User: The target is the HigA family addiction module antitoxin from Dolichospermum circinale. Where does this 64-residue minibinder sit on it?

Target: MNYHDFAEVLEISHQTIQEIINGEKSITVDIAIRLGKALGNGLRLWLNLQQKVDVWDALQSHQQEYNKVMTLVYKKYEFYHSLSTSINSNN

Starting binder: MSEEEKEEAKKILKEALKEGGYEGFNRSFQELIEDLESKPDFNPKDLKELQRIYLKVLAEAMSE

Here is the predicted structure of the unmutated complex.
């Protein structure tokens, strides 16, 4: 009930909004589009945030399975040796 | 996020919405995201908590 007006703006149920706010439901692509339009911050913001969480969750849950995947093409990266700084771009 | 960090984020977002409307609200949200991501011990789960706080502040403001 407390979220009725927000749910009306998004054209979804207040139960769905409550589940998202309570952390019981992830933001889907459909919800990201609705949020990005309503709030004017674009669906890309919402998808990028959800992707960061999903990647982290996958790596925590399935790391051993991913470690079995064979690398067919190694990424080459450039770095300077003078300060021993490296930047990993895997992912 | 600690309970203290959550309350501070909530306070910042409430003030930003009141003073700057949706544009100020979204700007403060982006700044808070950047602050979290800049921490040496950054955990992407904190972005999910911040997202929930953002949505809660907005939903409460719309419903009185």
């Amino acid at each position: 009930m407390n979220y009725h007006d927000f749910a009306e703006v998004l054209e979804i149920s207040h139960q769905t909004i409550q589940e998202i706010i309570n952390g019981e439901k992830s933001i889907t692509v459909d919800i990201a589009i609705r949020l990005g339009k309503a709030l004017g911050n674009g669906l890309r913001l919402w998808l990028n945030l959800q992707q960061k969480v999903d990647v982290w969750d996958a790596l925590q849950s399935h790391q051993q399975e991913y470690n079995k995947v064979m690398t067919l093409v190694y990424k080459k990266y450039e770095f300077y040796h003078s300060l021993s700084t490296s930047i990993n771009s895997n992912n | 996020m600690s309970e203290e960090e959550k309350e501070e984020a909530k306070k910042i977002l409430k003030e930003a919405l009141k003073e700057g409307g949706y544009e100020g609200f979204n700007r403060s949200f982006q700044e808070l995201i950047e602050d979290l991501e800049s921490k040496p011990d950054f955990n992407p789960k904190d972005l999910k908590e911040l997202q929930r706080i953002y949505l809660k502040v907005l939903a409460e403001a719309m419903s009185e």

Expert: Its second and third helices cover a mostly helical, hydrophobic site that includes the target's Phe6, Ile21, Leu39, Trp46, Leu49 and Trp56. All structures and outcomes here come from computation, not from measurement. Each design is compared with the parent, the best one so far.

User: In helix 2, Asn26 hydrogen-bonds to target Asn41 and the Leu39 backbone, while Ile33 touches target Leu49. What is the expected effect of N26E/I33P?

Expert: It is expected to diminish binding. Glu26 rests against target Asn41 and Leu45 without either bond, and Pro33 meets target Leu49 and Lys52. The lost bonds or proline's strain on the helix could be responsible.

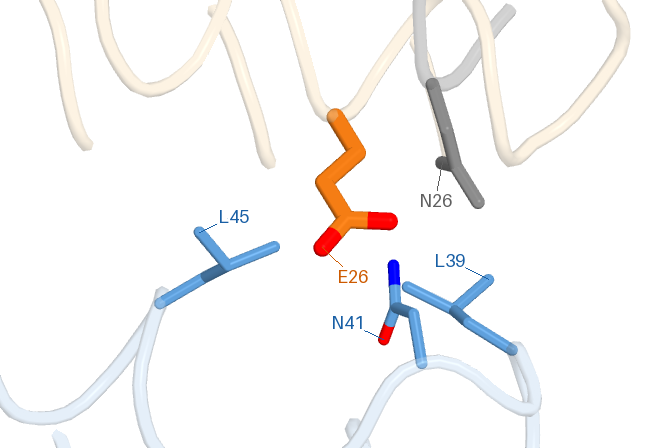
N26E, with the old side chain gray, the new one orange, and target Leu39, Asn41 and Leu45 blue. Each close-up shows one of several predicted models, with close polar atoms joined by dashes; the text follows the consensus of the predictions, so the two can differ.

User: In helix 3, Tyr54 touches target Leu39 and Trp46 and bonds to Asn41, while Glu60 grazes target Tyr3. Is Y54R/E60L a help, a hindrance or neither?

Expert: A large predicted hindrance. No reliable bound arrangement emerges. Placing a charge among hydrophobic residues is a plausible cause, though E60L may contribute.

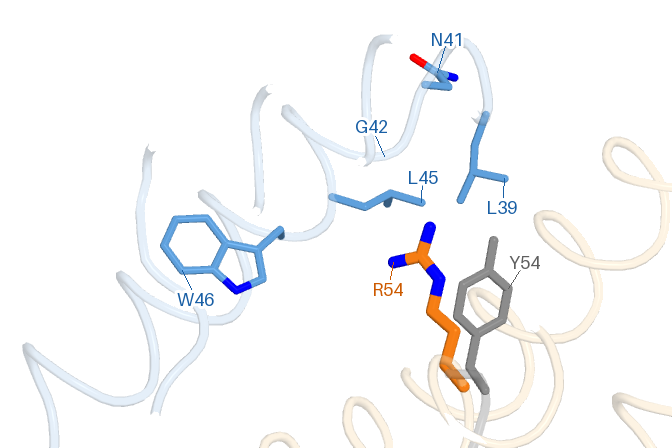
Y54R with target Leu39, Asn41 and Trp46.

User: Pro44 lies against target Trp56, and Arg52 bonds to the backbone of target Ile21 and Asn22. True or false: P44M/R52T binds about as well as the parent?

Expert: False; predicted binding is far worse. Met44 reaches target Lys52 and Trp56, but Thr52 only skims target Ile21 and Gly23. Threonine may be too short to bond to that backbone, although neither edit is isolated.

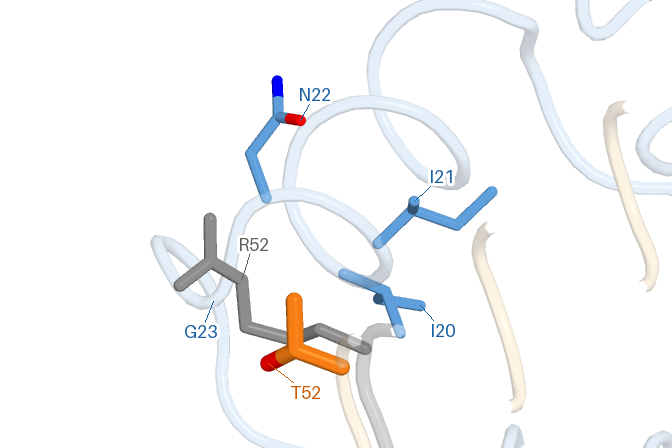
R52T with target Ile21, Asn22 and Gly23.

User: Is R52Q, replacing that same backbone-bonding arginine, predicted to improve on the parent?

Expert: Yes, and this design becomes the parent. Gln52 keeps both backbone bonds, and binder Lys48 gains one to the backbone of target Gly23. A neutral amide can still donate hydrogen bonds, and may let the nearby lysine settle in.

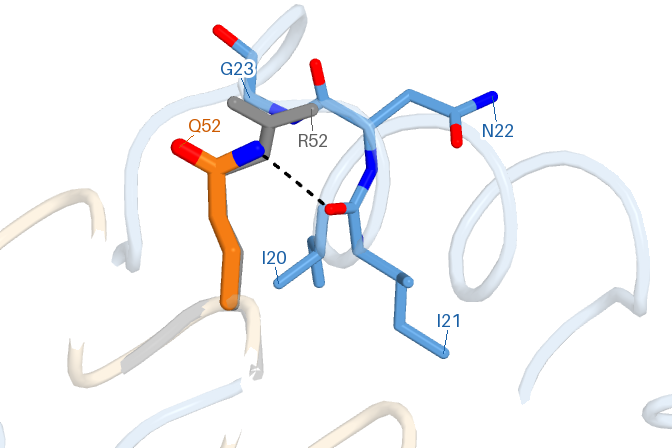
R52Q with target Ile21, Asn22 and Gly23.

User: Ala59 sits against target Tyr3 and Phe6, and Glu60 now touches target Met1. Would A59S/E60P be worth keeping?

Expert: No, modelled binding declines. Ser59 bonds to the backbone of target Asn2 and Tyr3, but Pro60 hardly reaches the target and binder Lys48 loses its new bond. Proline may distort the helix enough to outweigh any gain.

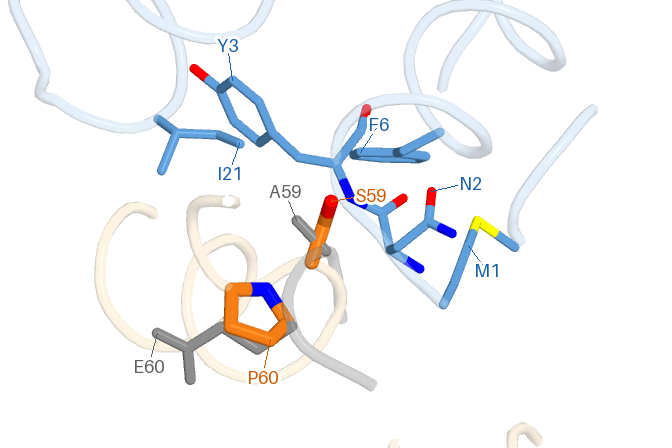
A59S/E60P with target Met1, Asn2, Tyr3 and Phe6.

User: Gln30 grazes target Leu45, and Gln51 touches target Ile27 and Trp46. What should I expect from Q30L/Q51M?

Expert: It is expected to enhance binding, so both edits join R52Q in the parent. Leu30 nestles against target Leu45, and Met51 against target Trp46 and Leu49, though binder Gln52 loses its bond to target Asn22. Nonpolar side chains probably suit this hydrophobic patch better than amides, but the credit cannot be divided.

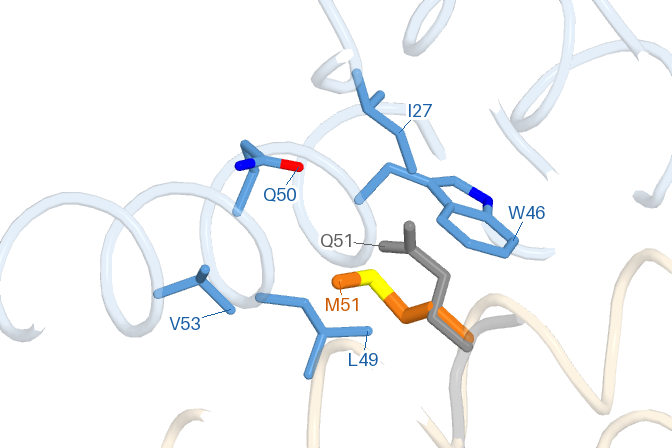
Q51M with target Ile27, Trp46 and Leu49.

User: Lys45 now only brushes target Trp56, and Leu58 contacts target Phe6 and Leu39. What is your verdict on K45G/L58V?

Expert: Neither help nor hindrance in the prediction, so the parent stays. Gly45 remains marginal and Val58 keeps both partners, suggesting that a smaller hydrophobic residue suffices.

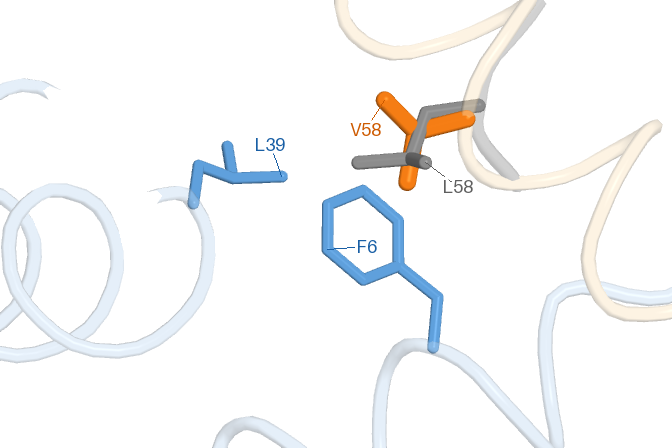
L58V with target Phe6 and Leu39.

User: Binder Glu4 and Ser28 have no stable contact with the target. True or false: E4A/S28A and the parent bind about equally?

Expert: True, as modelled. Neither alanine engages the target either, which likely explains it.

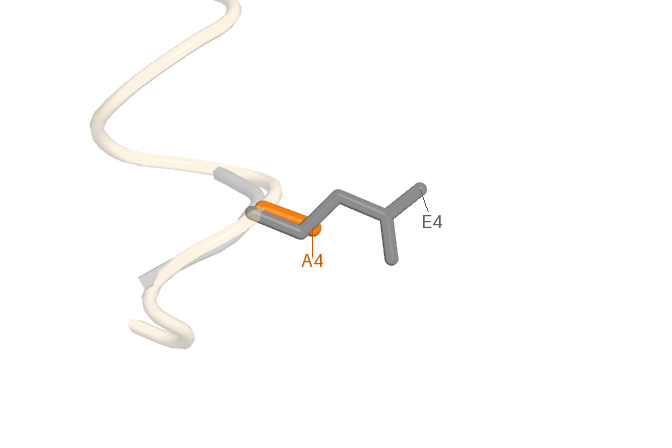
E4A, with no target residue near enough to draw.

User: Is K45G alone, at that faint contact with target Trp56, a predicted improvement?

Expert: No, it is roughly equal. Glycine also just brushes the ring, so the lysine seems to add little.

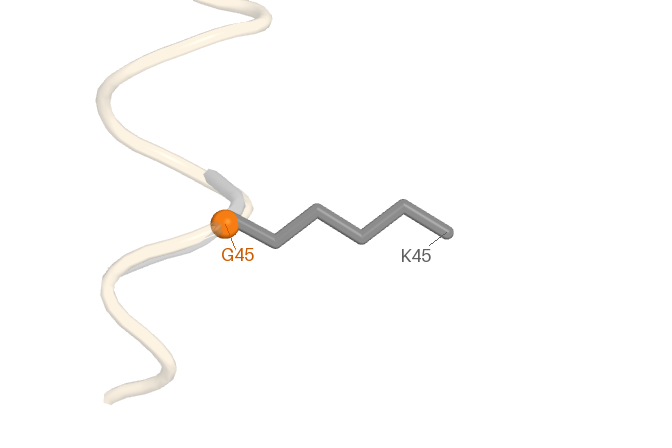
K45G, with no target residue near enough to draw.

User: Gln52 bonds to the backbone of target Ile21 and touches Gly23. Would changing it along with the marginal Lys45, as K45I/Q52F, be worthwhile?

Expert: No, predicted binding falls sharply. Ile45 contacts target Trp56, and Phe52 lies on target Ile21 and Gly23, but the backbone bonds from binder positions 52 and 48 vanish. Phenylalanine's side chain has no donor, a likely cause, though K45I could share the blame.

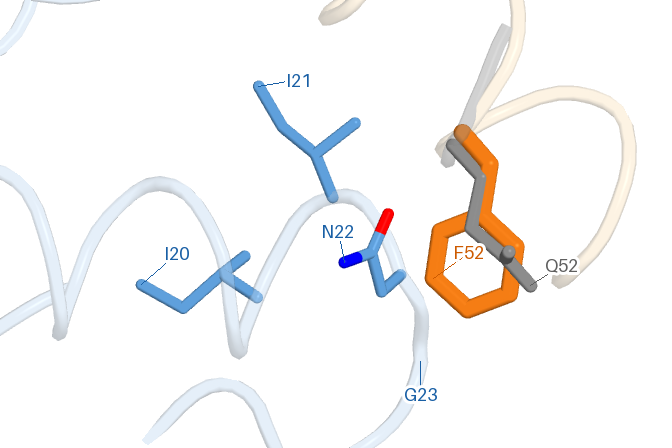
Q52F with target Ile21, Asn22 and Gly23.

User: Asn43, in a binder loop, touches and hydrogen-bonds to target Trp56. What is N43V expected to do?

Expert: It is expected to have essentially no effect. Val43 keeps the contact without the bond, which therefore appears dispensable.

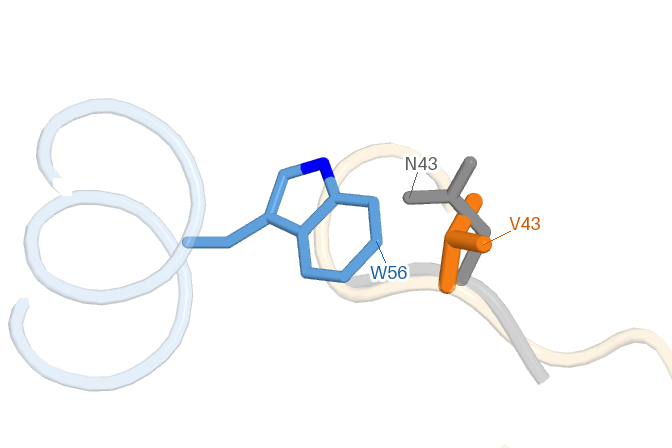
N43V with target Trp56.

User: In this parent, Asn26 bonds to the backbone of target Leu39. Does N26L help, hinder or do neither?

Expert: It is predicted to hinder greatly. Leu26 touches target Asn41 but loses the bond, and binder Tyr54 parts from target Leu39 and Asn41. Like glutamate earlier, leucine offers no side-chain donor, which this spot seems to need.

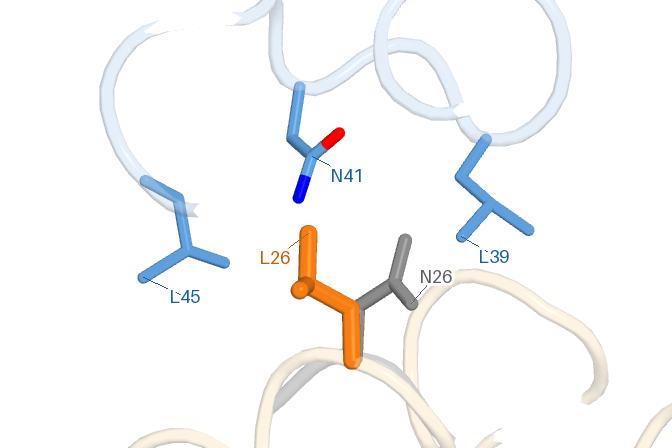
N26L with target Leu39, Asn41 and Leu45.

User: Ile33 touches target Leu49, while Leu55 sits among target Phe6, Ile21, Leu35 and Trp46. Suppose I claim that I33A/L55N matches the parent. True or false?

Expert: False; its computed binding is worse. Ala33 makes no lasting contact, and Asn55 retains only target Phe6. An amide probably fits this oily pocket poorly, and trimming Ile33 may add to the cost.

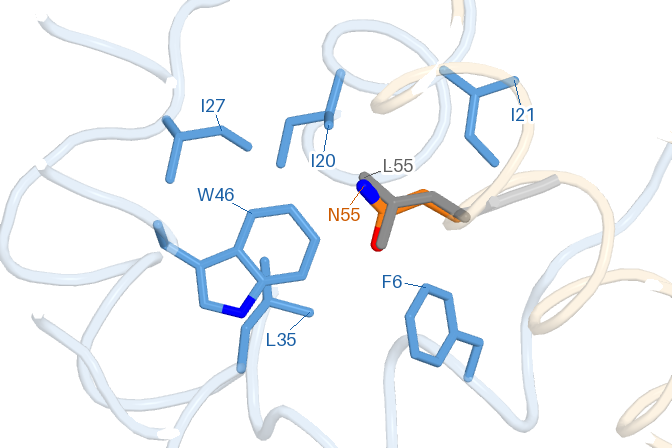
L55N with target Phe6, Ile21, Leu35 and Trp46.

User: Lys10, in the binder's first helix, has no consistent target partner. Does K10E improve on the parent?

Expert: No, the two are predicted to be roughly equal. Glu10 also stays off the interface, so the charge reversal presumably goes unfelt.

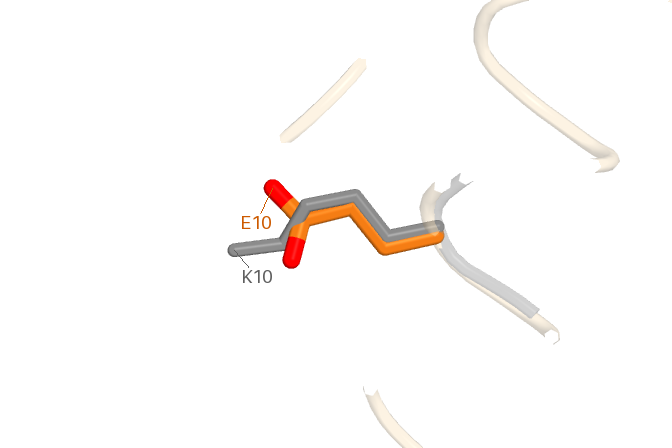
K10E, with no target residue near enough to draw.

User: Leu47 rests on target Leu49 and Lys52. If L47W is adopted, is it worth keeping?

Expert: No, modelled binding drops steeply. Trp47 keeps both partners, but binder Leu30 leaves target Leu45, and binder Asn43 loses its hydrogen bond. The bulky ring may push the surfaces out of register.

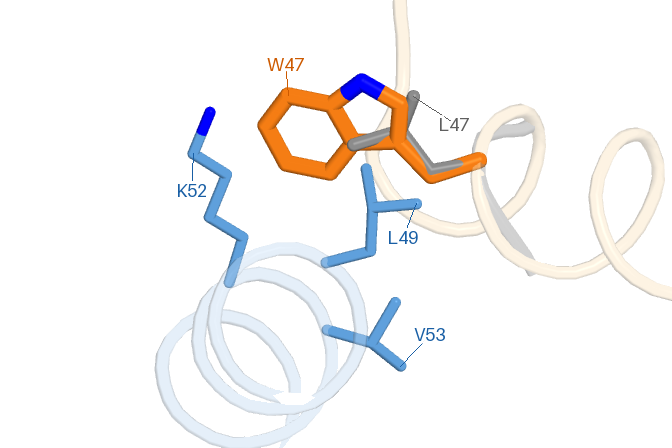
L47W with target Leu49, Lys52 and Val53.

User: Pro44 begins helix 3, against target Trp56. How should P44F affect binding?

Expert: It is expected to weaken it. Phe44 touches target Lys52 as well as Trp56, while binder Met51 loses target Trp46. Compact proline may suit the helix start better than a large residue, consistent with the earlier design containing Met44.

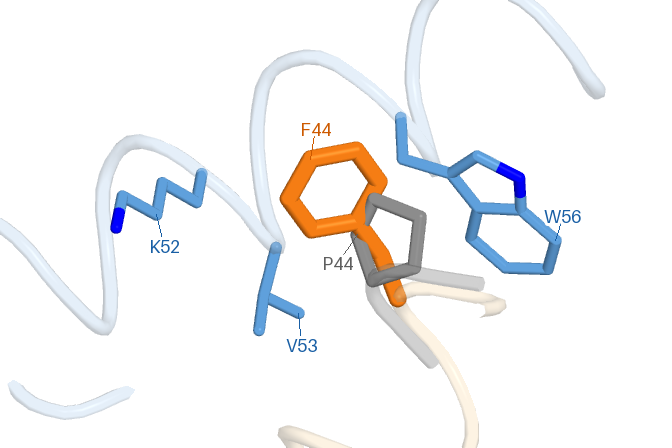
P44F with target Lys52, Val53 and Trp56.

User: The binder's Lys56 touches target Ile21. Is K56W a help, a hindrance or neither?

Expert: Neither, by the prediction. The tryptophan keeps target Ile21 and adds Met1, but a chain end may be too mobile to offer much grip.

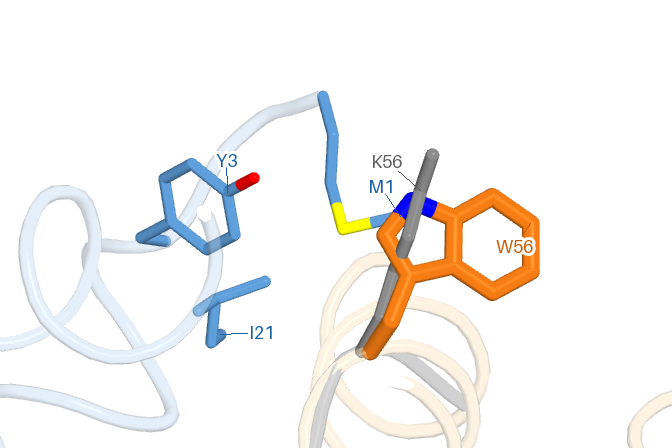
K56W with target Met1, Tyr3 and Ile21.

User: Binder Glu34 has no stable partner, whereas Tyr54 contacts target Leu39 and Trp46 and bonds to Asn41. True or false: E34A/Y54M binds about like the parent?

Expert: True, as computed. Ala34 stays unengaged, and Met54 keeps only target Trp46. Set beside the arginine design, this suggests that hydrophobic bulk matters more here than tyrosine's hydrogen bond.

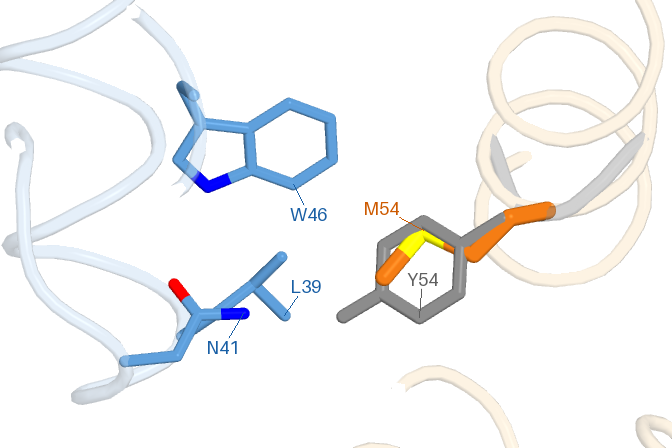
Y54M with target Leu39, Asn41 and Trp46.

User: Glu60 lies against target Met1. Is E60D predicted to be a step forward?

Expert: No, it is about level. Asp60 preserves the charge and the contact, so the shorter reach seems unimportant.

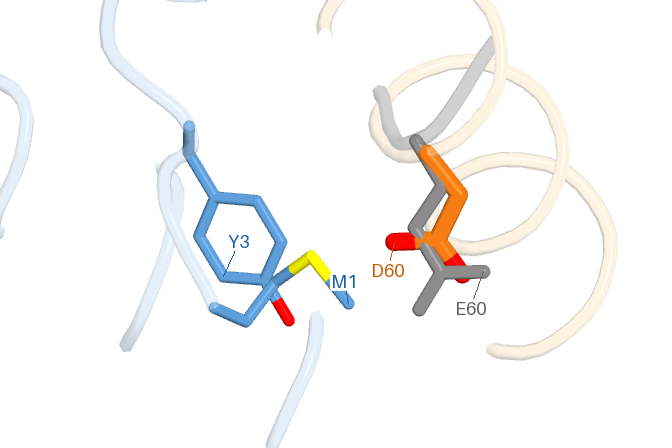
E60D with target Met1 and Tyr3.

User: Which design is best overall?

Expert: The one carrying Q30L/Q51M/R52Q. It is predicted to bind far better than the start, with a confidently modelled interface.

Its sequence: MSEEEKEEAKKILKEALKEGGYEGFNRSFLELIEDLESKPDFNPKDLKELMQIYLKVLAEAMSE

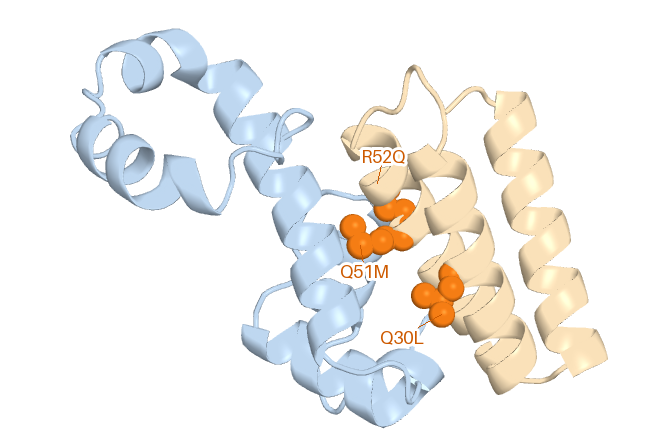
The final complex, with the target pale blue, the binder pale orange and the Q30L/Q51M/R52Q side chains as orange spheres.

User: What does this target want from a binder?

Expert: The predictions favor a continuous hydrophobic face. Binder Phe29, Leu30, Ile33, Leu47 and Met51 cover the target's Leu45, Trp46 and Leu49, while binder Tyr54, Leu55, Leu58, Ala59 and Met62 extend that face across the target's Leu39, Ile21 and Phe6. Medium-sized nonpolar side chains suit binder positions 30, 47, 51 and 55, and methionine at 54 and valine at 58 appear tolerated. The case for Phe29 and Met62 rests on contacts alone.

Around that face, they favor donors that reach the target's backbone: binder Asn26 to target Leu39, Gln52 to target Ile21 and Lys48 to target Gly23. Edits at binder positions 4, 10, 28, 34, 43 and 56 make little predicted difference.

They argue against losing the donor at binder position 26 or placing large aromatics at 44 and 47. Less certainly, because the evidence comes from paired edits, they also disfavor proline inside the helices, a charge at 54, a polar residue at 55, and side chains at 52 that cannot bond to the target's backbone.